# A nanobody against a flagellar FlbD family protein

The target was a flagellar FlbD family protein from Actinomycetes, possibly a single domain of it. Its site combined a strand, available for backbone pairing, with a neighbouring helix whose largely hydrophobic face included an arginine.

Target sequence: MITVTRRNGTAFALNPDLIERVEATPDTVITLVSGTKYVVAETVQQIVDEVCQFRAAVLVATSAPSPEPARRSRLHSVSNPEK

Starting nanobody: EVQLVESGGGLVQPGGSLRLSCAASGRTSSLTIMAWYRQAPGKGRELVAGILSSGDTFYADSVKGRFTISRDNAKNTLYLQMNSLRPEDTAVYYCVALALEWRGDTVVFGGSRYYWGQGTLVTVSS

All structures and binding effects described here were computed rather than measured, and may be mistaken. Residues are numbered sequentially along each chain, without an antibody scheme.

In the starting model, the binder's CDR3 paired with the strand, V107 and F109 making backbone hydrogen bonds to target V22 and E20. Binder L100 and W102 covered the helix around target V48. Farther along, CDR1, CDR2 and framework residue L47 met the target between C52 and V60. This design was the first running best.

## T32D and Y114M

T32D with Y114M yielded a looser predicted binder, and the pair was dropped. In CDR1, T32 had rested against target C52, while Y114 in CDR3 had no lasting partner. The variant could not be placed with confidence. A carboxylate beside the cysteine may have been costly to desolvate, but its effect could not be separated from that of Y114M.

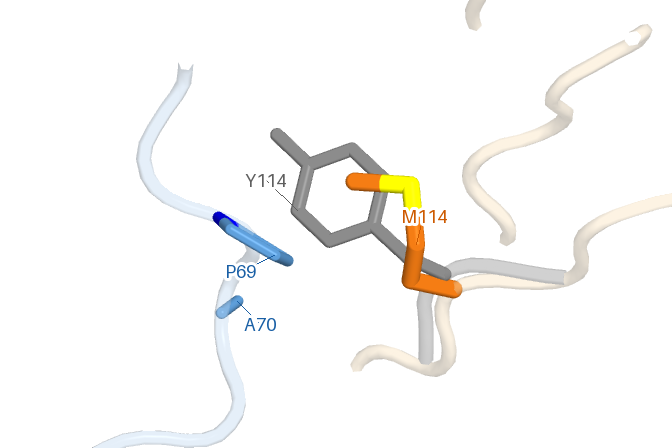
Y114M overlaid on the earlier pose, with the old side chain gray, the new one orange, and target P69 and A70 blue. These views use one predicted model apiece and draw its polar contacts as dashes; some don't hold up in repeat predictions, and the text doesn't count them.

## L52M and V107P

The predicted affinity of the L52M/V107P variant came out far behind the running best, and no reliable pose emerged. L52 in CDR2 had lain against target C52 and Q53, and binder V107 had paired with target V22. Proline lacks an amide hydrogen and constrains the backbone, so disrupted strand pairing was a plausible cause, although the more flexible methionine may have contributed.

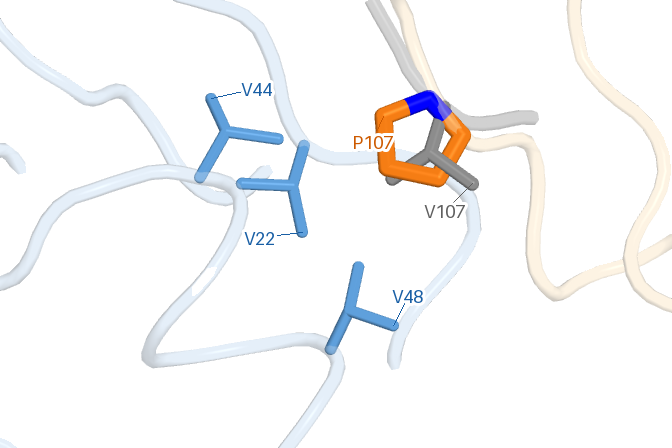
V107P with target V22, V44 and V48.

## V107F

V107F alone read as a probable large loss in computed affinity. Besides pairing through its backbone, the binder's valine had fitted against target V22 and V48. With phenylalanine, the binding geometry became uncertain. The likely inference, also consistent with the proline variant, was that this position suited a compact, β-branched residue and had little room for a ring.

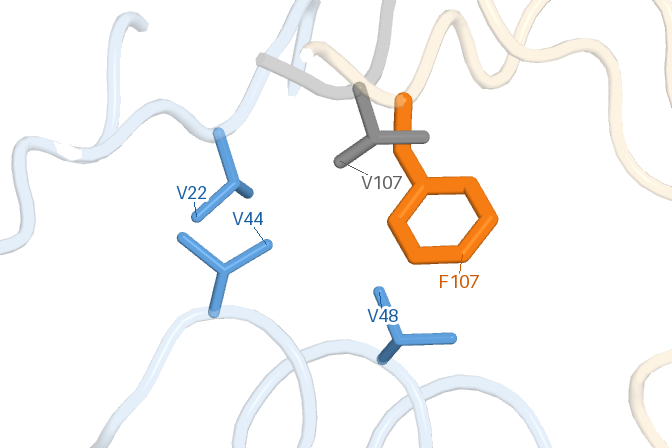
V107F with target V22, V44 and V48.

## D105L and V108K

Applied to the still unchanged starting design, D105L and V108K yielded a far looser binder in the prediction. Both CDR3 residues had been peripheral: D105 skimmed target V22, E23, A24 and V44, and V108 brushed target E20 and R21. No dependable pose showed their replacements. Lysine might have been repelled by target R21, or losing the aspartate might have altered the loop's turn.

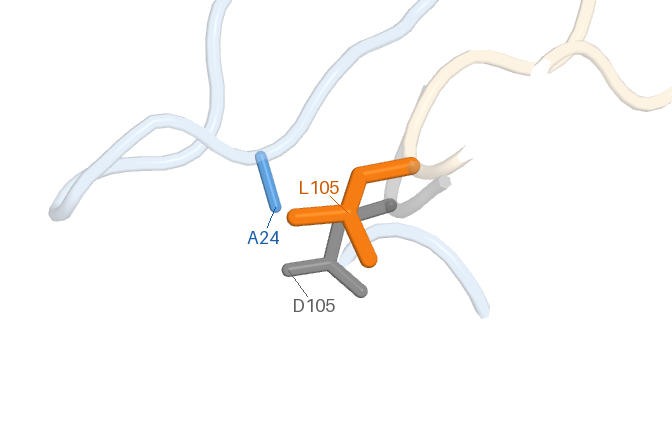
D105L with target A24.

## L98E and Y114E

The modelled affinity of the L98E/Y114E variant came out ahead, making it the running best. L98 in CDR3 had only grazed target R55, whereas glutamate formed a salt bridge with it. Binder I33 also moved its contact from target C52 to R55. Binder position 114 had no stable partner before or after, so the new charge pair was the likelier explanation, though neither substitution was tested alone.

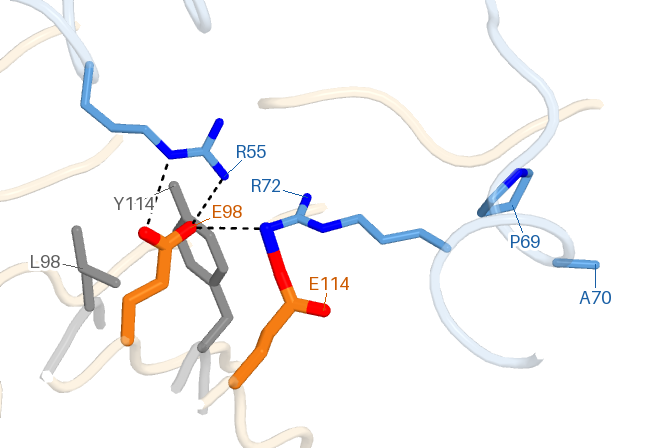
L98E and Y114E with target R55, P69, A70 and R72.

## V108Y

V108Y registered as a probable gain in predicted affinity and was carried forward. Where the binder's valine had scarcely reached target E20 and R21, tyrosine lay against R21. An aromatic ring offers a broad surface to an arginine side chain, which may explain the benefit. The pose also shifted, bringing binder F109 onto target V48 and taking binder I33 off target R55.

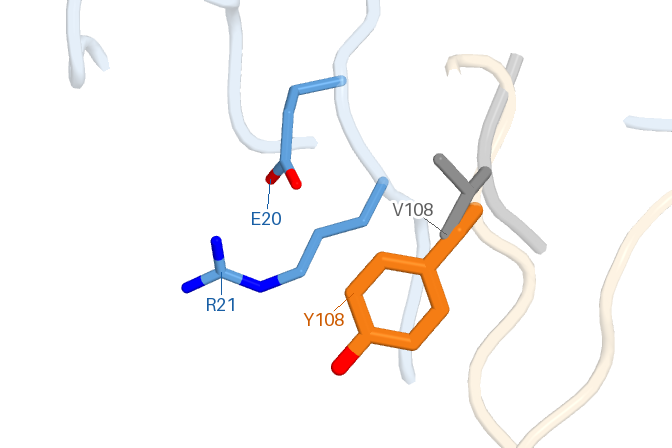
V108Y with target E20 and R21.

## F58W and E98Y

F58W together with E98Y produced a much looser modelled binder, and neither was kept. In CDR2, F58 had covered target A56, L59 and V60, but tryptophan missed L59. Binder Y98 reached that leucine while giving up the salt bridge to target R55. As the pose moved, binder L100 also left target V48. The larger aromatic surfaces apparently could not make up for the lost charge pair and packing.

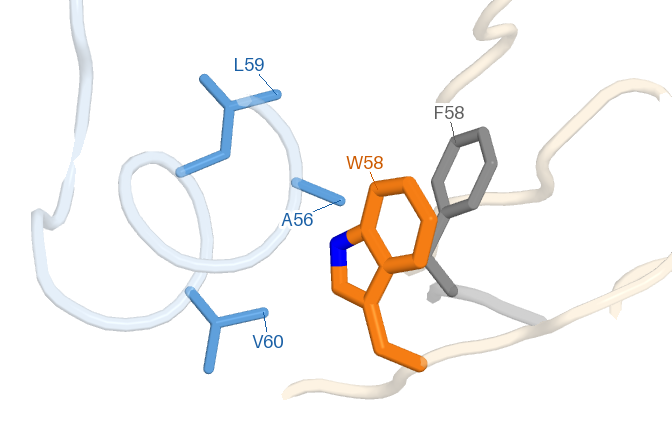
F58W with target A56, L59 and V60.

## W102F and F109I

Set against the running best, the computed affinity of the W102F/F109I variant came out even, and it was not adopted. Binder W102 had covered target V44 and V48, while the smaller phenylalanine found no consistent contact.

At binder position 109, isoleucine kept the packing against target I19 and V51 and the backbone pairing with E20, traded V48 for V22, and added a backbone hydrogen bond to R55. Binder T106 gained a hydrogen bond to target E23. Gains in one part of CDR3 may have offset losses in another.

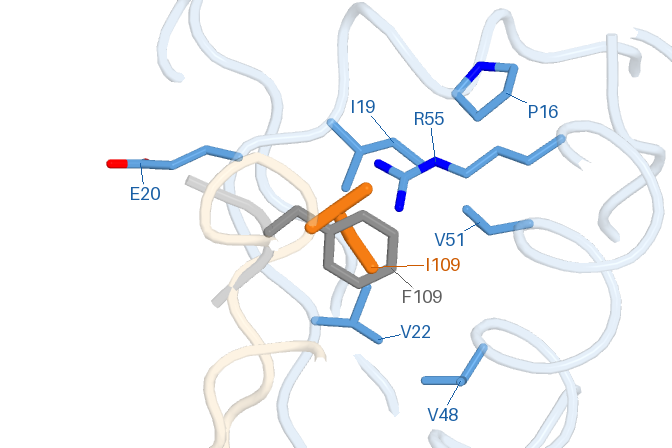
F109I with target P16, I19, E20, V22, V48, V51 and R55.

## T32Y and S112H

T32Y with S112H probably made no real difference to predicted affinity, so the running best stood. Tyrosine met target C52 as threonine had, suggesting that this CDR1 position had room for bulk. In CDR3, histidine lost the serine's hydrogen bond to the backbone of target V78, while binder I33 regained target R55. These changes were presumably minor or cancelled out.

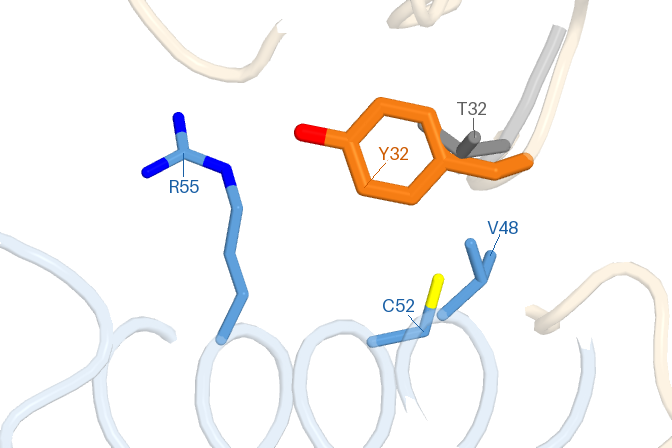
T32Y with target V48, C52 and R55.

## Y59F and Y108R

Y59F and Y108R gave a binder expected to hold the target more loosely, and were set aside. Position 59 in CDR2 remained at the fringe of target V60. Binder R108 still lay against target R21 and formed a salt bridge with E20, but it brought positive charge close to R21. That repulsion may have outweighed the bridge.

Elsewhere, binder F109 lost target V48. New contacts from binder I33, L52 and D105, to target R55, A56 and the A24 backbone respectively, did not rescue the variant.

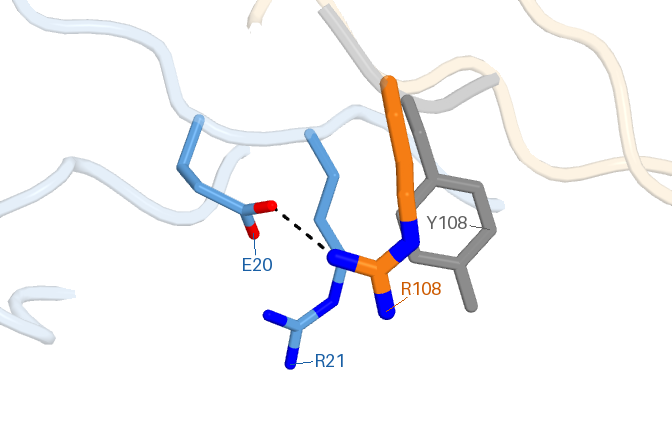
Y108R with target E20 and R21.

## M34T and F109I

In predicted affinity, the M34T/F109I variant came out ahead and became the running best. Binder I109 again exchanged target V48 for V22, kept its other contacts and added a backbone hydrogen bond to R55. The bond from binder T106 to target E23 also reappeared.

This time binder W102 was retained, supporting the idea that its replacement had masked a benefit from isoleucine. However, an indirect contribution from M34T remained possible, although neither residue at that CDR1 position steadily touched the target.

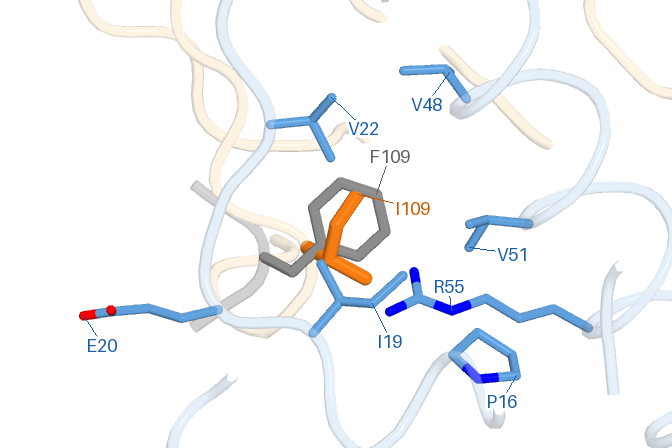
F109I with target P16, I19, E20, V22, V48, V51 and R55.

## E98D and Y108K

The computed verdict on E98D with Y108K was a probable large loss in affinity. Aspartate kept the binder's negative charge but lost the salt bridge to target R55, presumably because it was a methylene too short. Lysine only brushed target E20 and R21, giving up the tyrosine's packing. Either change could have accounted for much of the decline, and both were discarded.

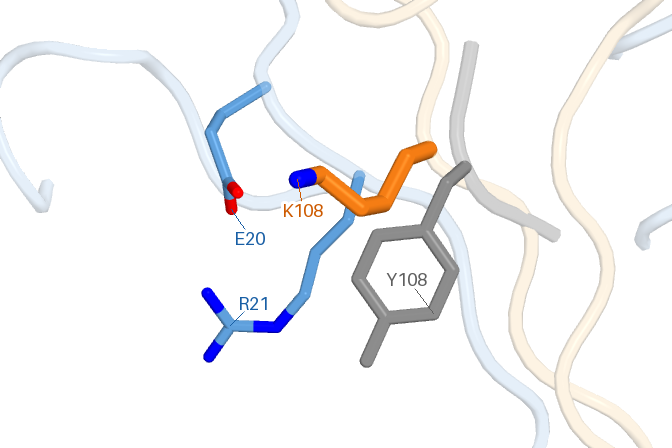
Y108K with target E20 and R21.

## L100F and R113K

L100F and R113K yielded a binder predicted to be equivalent to the running best, which stayed in place. Binder L100 had touched target V48, and phenylalanine extended that contact to V51, C52 and R55. Binder I33 regained target C52, while binder position 113 remained without a steady partner. The contacts did not explain why this broader coverage of the helix brought no gain.

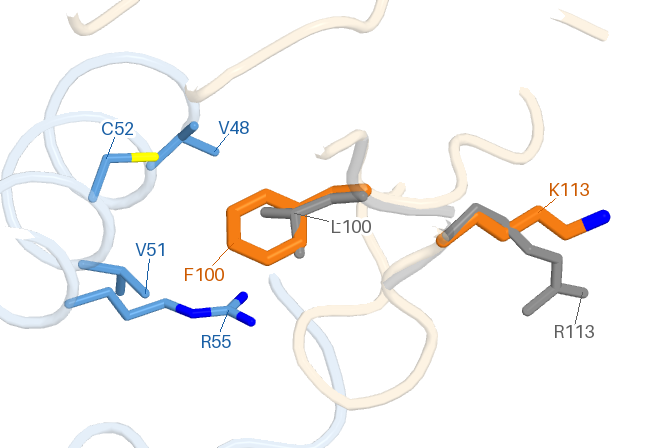
L100F and R113K, with the old binder overlaid on the new pose, and target V48, V51, C52 and R55.

## L52F and L100D

The modelled affinity of the L52F/L100D variant fell far behind, and its pose was unresolved. The binder's two leucines had both met the helix, L52 at target C52 and Q53, and L100 at target V48. Since position 100 had accommodated two hydrophobic residues, burying a charge against valine was a likely penalty. Crowding by the new CDR2 ring could not be excluded.

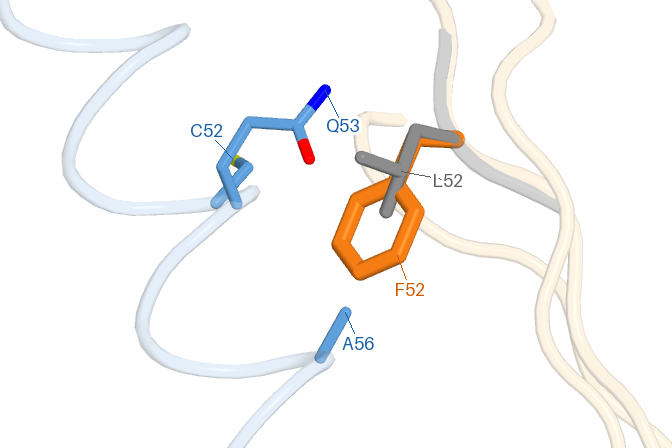
L52F overlaid on the earlier pose, with target C52, Q53 and A56.

## T34M and Y108I

T34M with Y108I read as a probable loss in predicted affinity and was not retained. The binder's restored methionine made no sustained contact, and isoleucine, like the original valine, only skimmed target E20 and R21. Binder I33 regained target C52. The result fitted a preference for tyrosine against target R21, although reversing M34T may also have mattered.

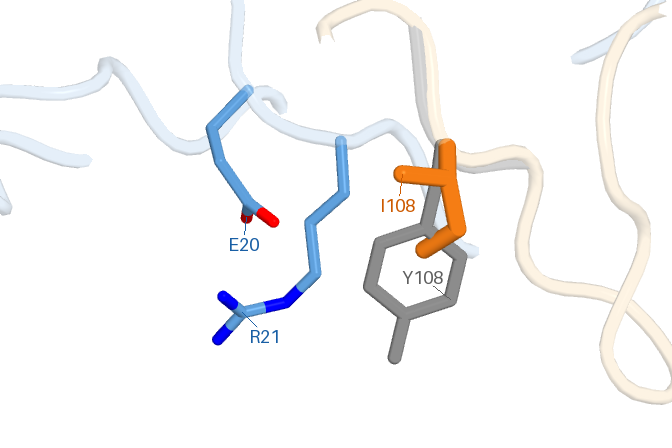
Y108I with target E20 and R21.

## V107K and I109A

V107K and I109A yielded a far looser predicted binder with no trustworthy pose. Both binder residues had paired with the target strand while covering hydrophobic surface, V107 at target V22 and V48, and I109 at target I19, V22 and V51. Lysine would bring charge into that patch and alanine would leave part of it unfilled, so both anchors may have been weakened.

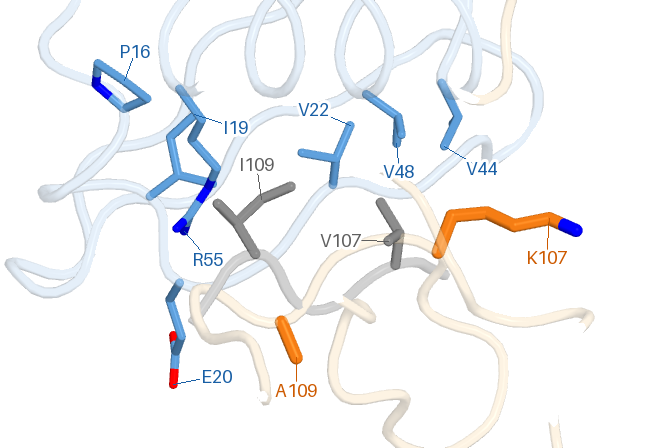
V107K and I109A with target P16, I19, E20, V22, V44, V48 and R55.

## The final design

The best design overall was the one reached with M34T and F109I, which also carried L98E, V108Y and Y114E. Its predicted binding was far better than that of the starting nanobody, and its interface was modelled with confidence.

Final nanobody: EVQLVESGGGLVQPGGSLRLSCAASGRTSSLTITAWYRQAPGKGRELVAGILSSGDTFYADSVKGRFTISRDNAKNTLYLQMNSLRPEDTAVYYCVAEALEWRGDTVYIGGSREYWGQGTLVTVSS

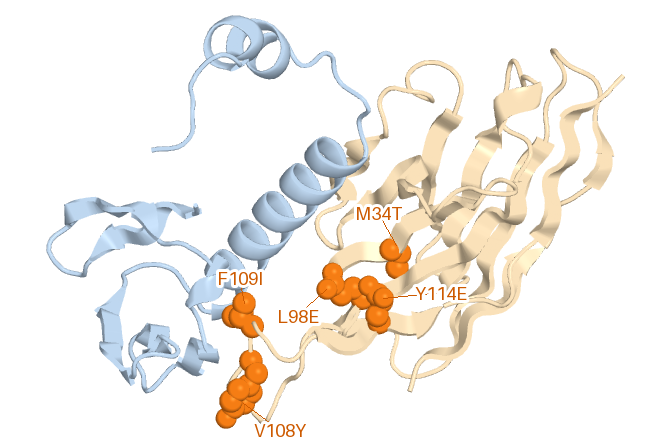
The final complex, with the target pale blue, the binder pale orange and the side chains that differ from the start as orange spheres.

## What this target wants from a binder

Along the strand, the predictions favored a CDR3 paired with the backbone of target E20 and V22, with compact, branched hydrophobic residues at binder positions 107 and 109. Between them, tyrosine at 108 lay against target R21 and gave the only gain traced to a single substitution.

Along the helix, they favored glutamate at binder position 98, long enough to reach target R55, and hydrophobic cover for target V44 and V48 from binder W102 and either leucine or phenylalanine at 100. Binder T32, L47, L52 and F58 covered the rest of the helix, with D56 hydrogen-bonded to target Q53, though their individual importance was not established.

The clearest thing to avoid was a bulky ring at binder position 107. On the less certain evidence of paired substitutions, the predictions also disfavored proline or lysine at 107, positive charge at 108, alanine at 109, aspartate at 32 or 100, and replacements at 98 that broke the salt bridge.